# Tuning a helical minibinder against an AraC family regulator

The starting design is a 77-residue minibinder that lays its second helix across the target, an AraC family transcriptional regulator from Actinomycetes (possibly a single domain of it). The structures and outcomes here are all computed, with no affinity measurements behind them.

Target sequence: FAENPNRSPRWIKAYEDPVIGHALRLIHNRPEHPWTVASLAQETGCSRAAFARRFTSLMGLGPVGYLTDWRLSVAADLLADPARTVSSIAREVGYSSPFALTTAFTRHHGMSPKMYRQTRCAPLLTARG

Starting binder: MARYRERLREAKEYVKRNGKSISSEAISFLKPMMKRAYNRLNSFILRSGKEEREEARELRREVKEFIDELEELEDDD

The two are predicted to dock like this:
């Protein structure tokens, strides 16, 4: 059988893992917190190196990369609300300034937050549009 | 695209296997994963040509329907 050696999806293994599952809950629930590999490792009772290795093994990307991806996905969703400013979104998802968010968002999504909002990407809340 | 389609298939199979027995914790991990995929597909659609856009729009619709299903399961618990 030439199938993937892991029959269960990676997210199931990560969800069930007491170390990585806990780290994921921290990231998902508090994206604005200044998480580092060191602080996530501390919260889960692991050395920094062991935590990073285990996280990458189960998730397919490193903890900081995952945090960035999550923050920018939340930012994209928040842009659907026209009352929210780029500045307030940056603060809510843990970026130090609207410039920092704009730079990271553009690299990740391929266009600036303002352009993303203007092109009327189908927001999750009104996806059927 | 193939990566997001695979993730969707895996998540749907897990939900199908567990039915209403799926835990609220499992749903809480699935929703972020699907929302990230949805938002990445939005960005891909904006940059795509007609043919690729059509495929990506179909997958985005399937992801949205699955997110709605997860929210219904969450409300039932």
């Amino acid at each position: 059988f030439a199938e993937n050696p892991n029959r269960s999806p990676r997210w199931i293994k990560a969800y069930e893992d007491p170390v990585i599952g806990h780290a994921l809950r921290l990231i998902h629930n508090r994206p604005e917190h200044p998480w580092t590999v060191a602080s996530l490792a501390q919260e889960t009772g692991c050395s920094r190196a062991a935590f990073a290795r285990r996280f990458t093994s189960l998730m397919g990307l490193g903890p900081v990369g995952y945090l960035t991806d999550w923050r920018l996905s939340v930012a994209a969703d928040l842009l659907a609300d026209p009352a929210r400013t780029v500045s307030s979104i940056a603060r809510e998802v843990g970026y130090s300034s609207p410039f920092a968010l704009t730079t990271a968002f553009t690299r990740h999504h391929g266009m600036s937050p303002k352009m993303y909002r203007q092109t009327r990407c189908a927001p999750l809340l009104t996806a059927r549009g | 695209m193939a990566r997001y389609r695979e993730r969707l298939r895996e998540a749907k199979e897990y939900v199908k296997r567990n039915g209403k027995s799926i835990s609220s914790e499992a749903i809480s991990f699935l929703k972020p994963m699907m929302k990230r995929a949805y938002n990445r597909l939005n960005s891909f659609i904006l940059r795509s040509g007609k043919e690729e856009r059509e495929e990506a729009r179909e997958l985005r619709r399937e992801v949205k329907e699955f997110i709605d299903e997860l929210e219904e399961l969450e409300d039932d618990d």

The binder's second helix runs from the target's W11 and Y15, past Y66, W70 and S73, to H108 and H109. Its first helix also leans on the target's W11, while its third reaches the target's tail. Each variant mutates the template, meaning the best binder so far, and is compared with it.

## The middle of the second helix

What does F to Y at position 29 do?

Prediction: It ranks far worse, and the template stays. The binder's F29 rests against the target's Y15, G21, L24 and R25, but the variant cannot be placed reliably. The added hydroxyl may be hard to accommodate in this template, though there are no dependable contacts to check.

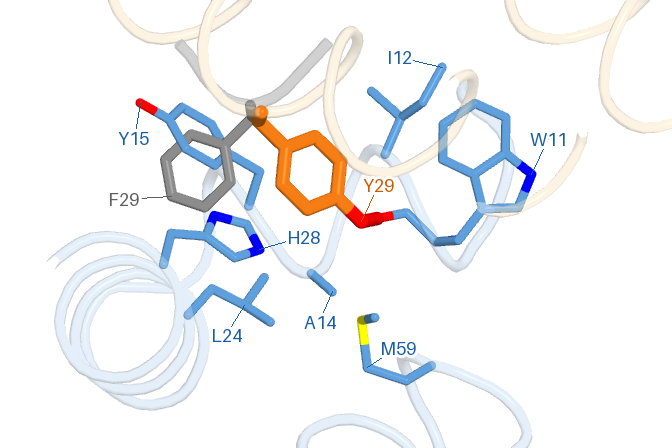
F to Y at position 29 near the target's W11, Y15 and L24, with the old side chain gray, the new one orange and target residues blue. In every panel, a dashed line is a polar contact in that particular model; the discussion ignores those that don't recur across predictions.

How does P to D at position 32 fare?

Prediction: It comes out behind, so proline stays. The binder's P32 sits against the target's H28 and W70, whereas the aspartate variant finds no convincing pose. A charged group plausibly suits those rings less well than proline's nonpolar surface.

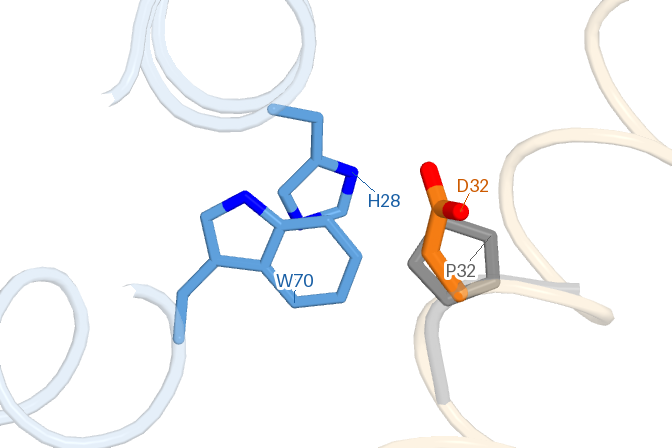
P to D at position 32, beside the target's H28 and W70.

What about R to M at position 36?

Prediction: This is a large predicted gain, and the variant becomes the template. Arginine lies against the target's Y66, W70 and S73 and forms a salt bridge with D69. Methionine touches all of them without the charge, and the binder's N39 picks up a hydrogen bond to the target's D77. This aromatic surface seems to prefer a flexible, nonpolar partner, even at the cost of a salt bridge.

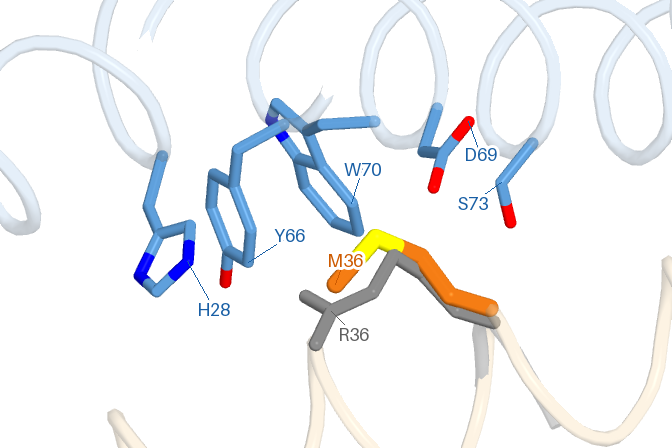
R to M at position 36, with the target's Y66, D69, W70 and S73.

What happens with L to F at position 30?

Prediction: It is expected to hurt, and leucine remains. Leucine contacts the target's W11, while phenylalanine meets I12 instead, suggesting that the larger ring fits poorly beside the tryptophan. The binder's R40 also loses its hydrogen bond to the backbone of the target's H108.

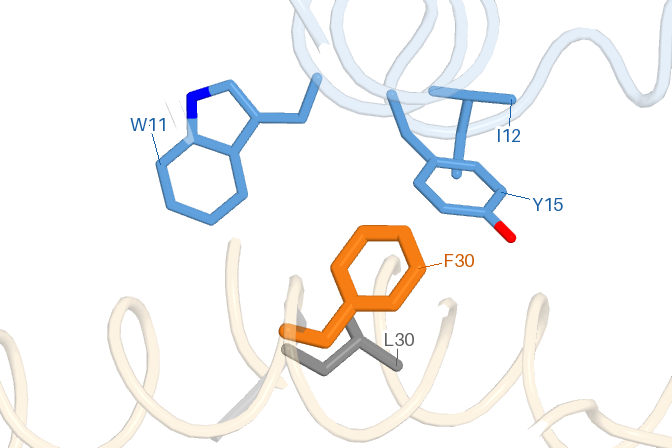
L to F at position 30, near the target's W11, I12 and Y15.

How do A to Y at position 26 and N to H at position 39 fare together?

Prediction: The ranking is about level, and neither is kept. Tyrosine retains alanine's contact with the target's Y15 and reaches I12, hydrogen bonding to its backbone. Histidine keeps asparagine's bond to the target's D77 but trades those to S73 for one to Y116. Gains and losses may cancel, but the two effects cannot be separated.

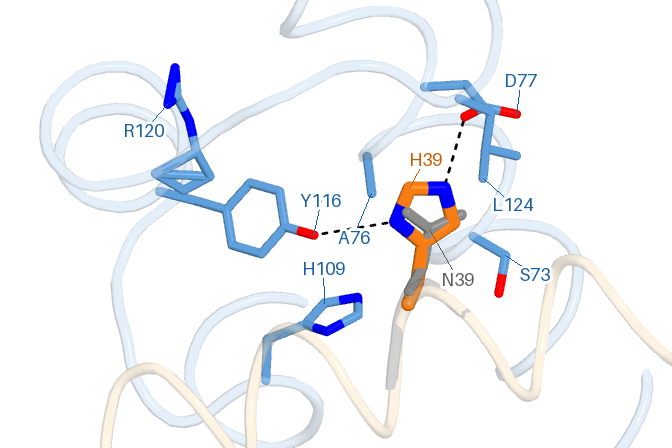
N to H at position 39, among the target's S73, A76, D77 and Y116.

## Around the target's W11

What does A to W at position 11 do?

Prediction: It ranks worse and is dropped. Both side chains touch the target's W11, but the bulkier one seems to disturb its neighbors. The binder's Y14 gains contact with that target ring, while the binder's R7 loses contact and E10 loses its hydrogen bond there.

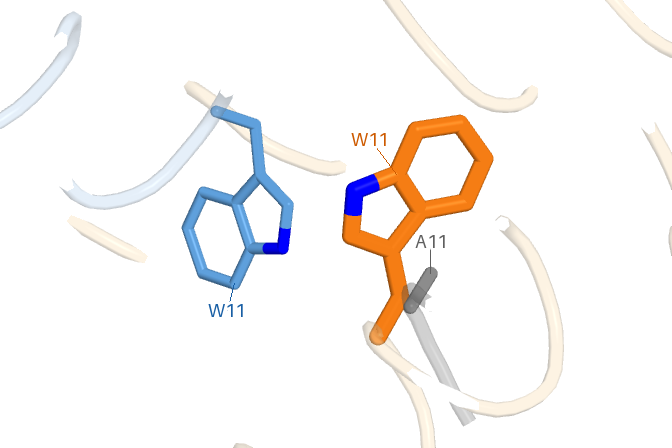
A to W at binder position 11, facing the target's W11.

And E to D at position 10?

Prediction: Little changes, so the template stands. Glutamate touches the target's P9 and hydrogen bonds to W11. The shorter aspartate keeps only the P9 contact, suggesting that the bond contributes little.

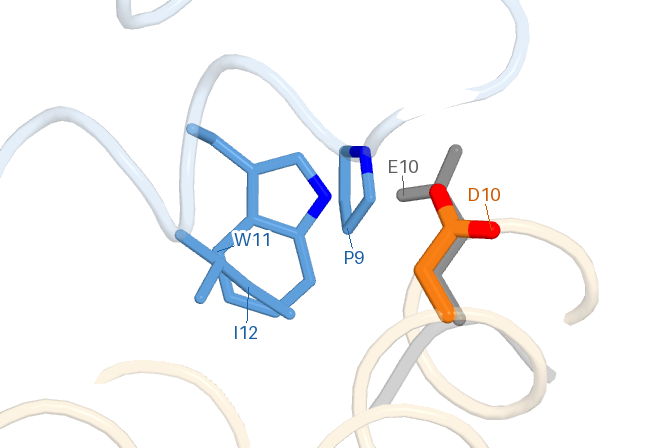
E to D at position 10, with the target's P9, W11 and I12.

What about E to M at position 10?

Prediction: This also ranks about the same, and glutamate stays. Methionine gives up the contact with the target's P9 and the bond to W11, merely grazing W11 and I12. The position appears to tolerate quite different chemistry.

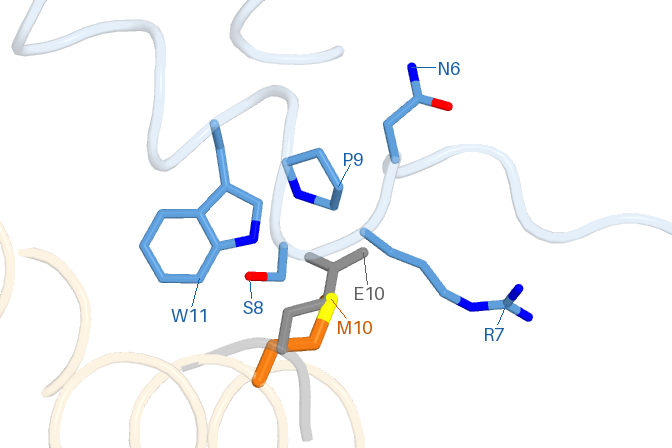
E to M at position 10, near the target's S8, P9 and W11.

How does M to Q at position 33 fare?

Prediction: It comes out ahead in the prediction and becomes the template. Glutamine preserves methionine's contact with the target's W11 and adds a hydrogen bond to Y66. A similar length with a polar tip probably lets it serve both neighbors.

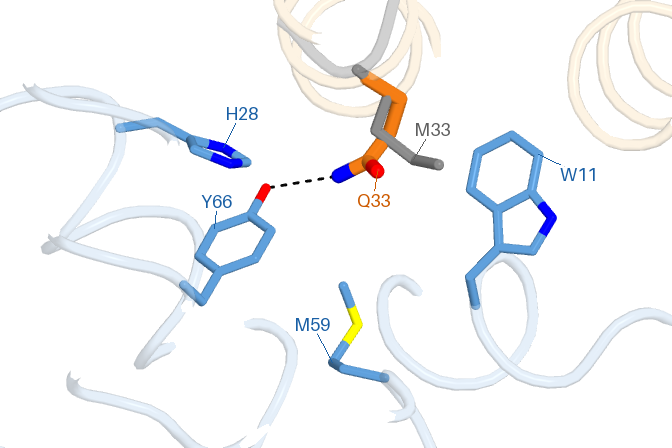
M to Q at position 33, with the target's W11 and Y66.

## From the aromatic patch to H108 and H109

What happens with F to Y at position 29 plus R to L at position 40?

Prediction: The pair is predicted to stabilize the complex, and both enter the template. Phenylalanine here contacts the target's Y15, L24 and H28. Tyrosine leaves H28, adds W11, I12 and M59, and hydrogen bonds to the backbone of W11. Leucine stays against the target's H108, giving up arginine's hydrogen bonds there and its salt bridge with D69.

The same tyrosine ranks far worse in the starting design, so its effect may depend on the binder's M36, Q33 or L40. With no variant testing leucine alone, neither mutation can take the credit.

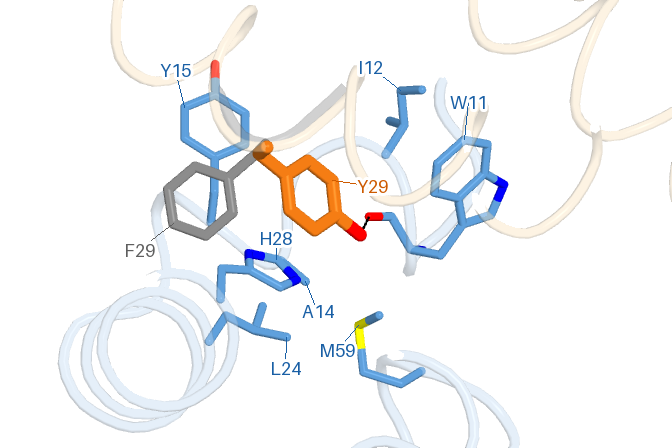
F to Y at position 29, among the target's W11, I12, Y15, L24 and M59.

What do R to P at position 47 and R to H at position 57 do together?

Prediction: They bring a large predicted loss, and both are discarded. The binder's R47 hydrogen bonds to the backbone of the target's H109 and touches G110 and M111. Proline keeps only G110, and the binder shifts on the target. Position 57 has no lasting target contact either way. Proline distorting the helix is a plausible cause, though it is not tested alone.

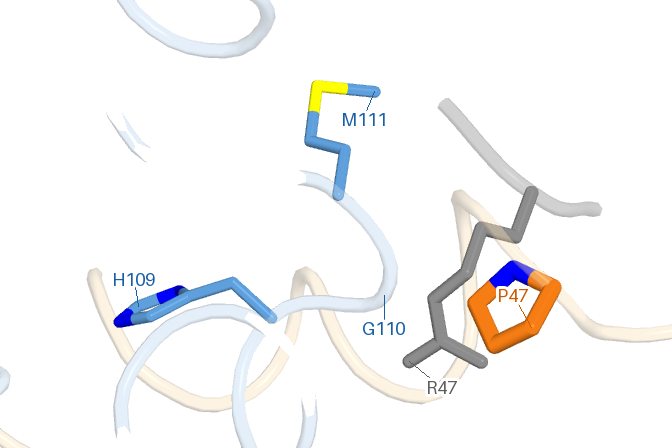
R to P at position 47, beside the target's H109, G110 and M111.

## The edges of the interface

What does R to I at position 57 do?

Prediction: The ranking hardly moves, and arginine stays. Neither side chain on the binder's third helix holds a contact with the target, which may explain the indifference.

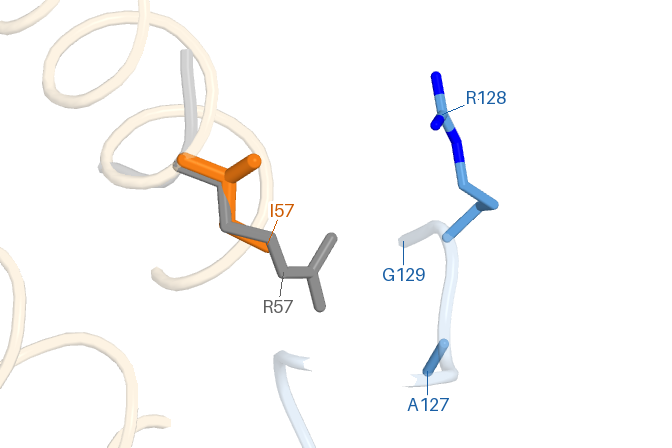
R to I at position 57, shown with the target's A127, R128 and G129.

How about Y to F at position 14?

Prediction: It is roughly a tie, leaving the template unchanged. Both rings lie against the target's I12 and K13. Only tyrosine hydrogen bonds to the target's Y15, so that bond looks dispensable.

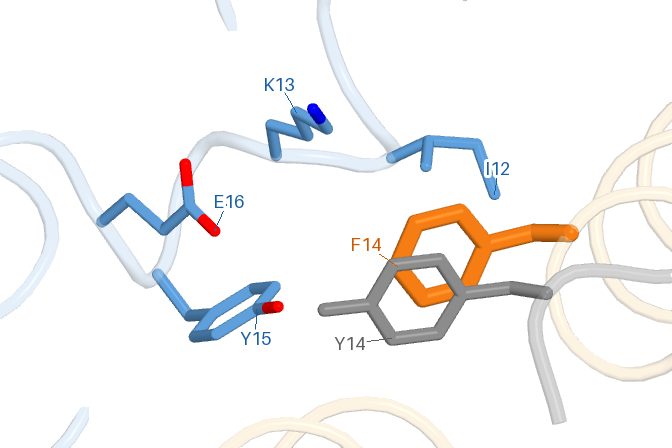
Y to F at position 14, near the target's I12, K13 and Y15.

And E to D at position 25?

Prediction: No clear difference emerges, and glutamate is retained. Aspartate still touches the target's Y15 but loses the salt bridge to the target's R25, which apparently adds little.

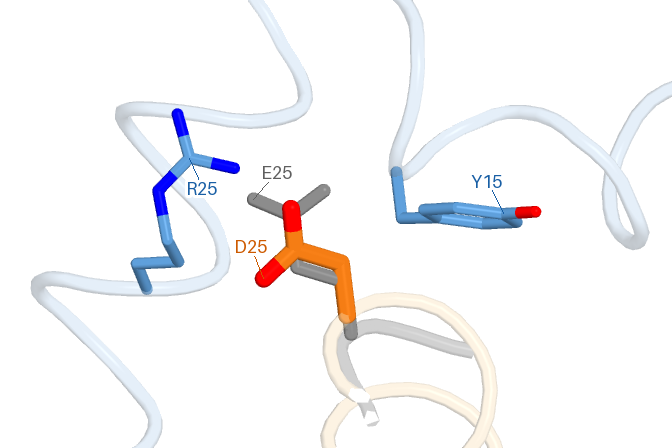
E to D at binder position 25, with the target's Y15 and R25.

What happens with I to V at position 45?

Prediction: The variant ranks alongside the template and is not adopted. Neither residue consistently touches the target. The binder's neighboring L46 gains contact with the target's Y116, without evident benefit.

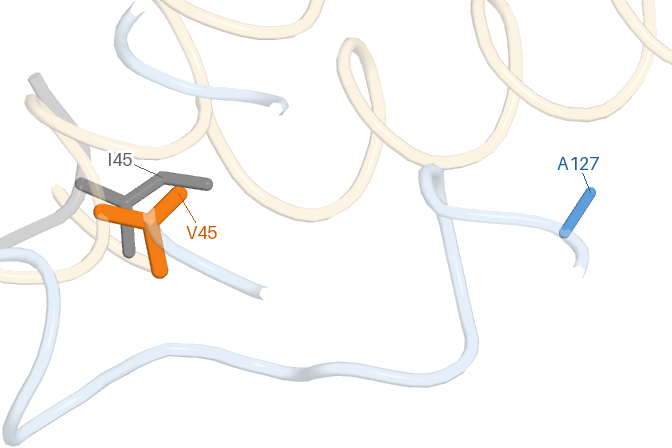
I to V at position 45, shown with the target's A127.

How do M to L at position 1 and N to R at position 39 fare together?

Prediction: The pair is predicted to destabilize the complex greatly, so the template holds. Position 1 stays clear of the target in both forms. Asparagine hydrogen bonds to the target's S73 and D77 and touches A76, while arginine makes only a salt bridge with D77. The binder also loses hydrogen bonds from its K35 backbone to the target's S73 and from its N42 to the target's Y116. Arginine may be too long for a site that appears to tolerate histidine, though neither is tested alone.

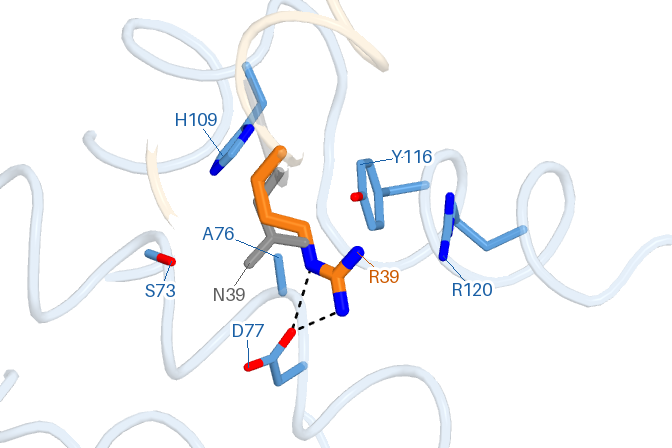
N to R at position 39, among the target's S73, A76, D77 and Y116.

## What this target wants

The best design carries four mutations: R to M at position 36, M to Q at position 33, F to Y at position 29 and R to L at position 40. It ranks far better than the start, with a confidently predicted interface.

Final binder: MARYRERLREAKEYVKRNGKSISSEAISYLKPQMKMAYNLLNSFILRSGKEEREEARELRREVKEFIDELEELEDDD

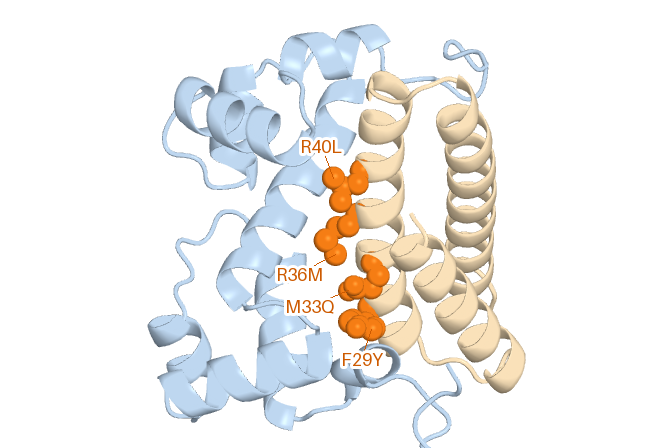
The whole final complex, with the target pale blue, the binder pale orange and side chains that differ from the start as orange spheres.

The predictions favor an interface carried by the binder's second helix. They prefer nonpolar methionine at position 36 against the target's Y66 and W70, and glutamine at 33, where it can touch the target's W11 and hydrogen bond to Y66. Tyrosine at 29 and leucine at 40 are favored as a pair in that setting.

Around that core, the predictions support keeping the binder's small A11, aliphatic L30 and nonpolar P32, along with a compact hydrogen-bonding residue at 39 and arginine at 47. Binder positions 10, 14, 25, 45 and 57 tolerate the substitutions tried.

The changes to avoid are bulky rings at 11 or 30, aspartate at 32 and tyrosine at 29 in the otherwise unchanged starting design. Arginine at 39 and proline at 47 are also suspect, though each appears only in a pair. Overall, the predictions seem to reward a good fit against the target's aromatic residues more than they reward salt bridges.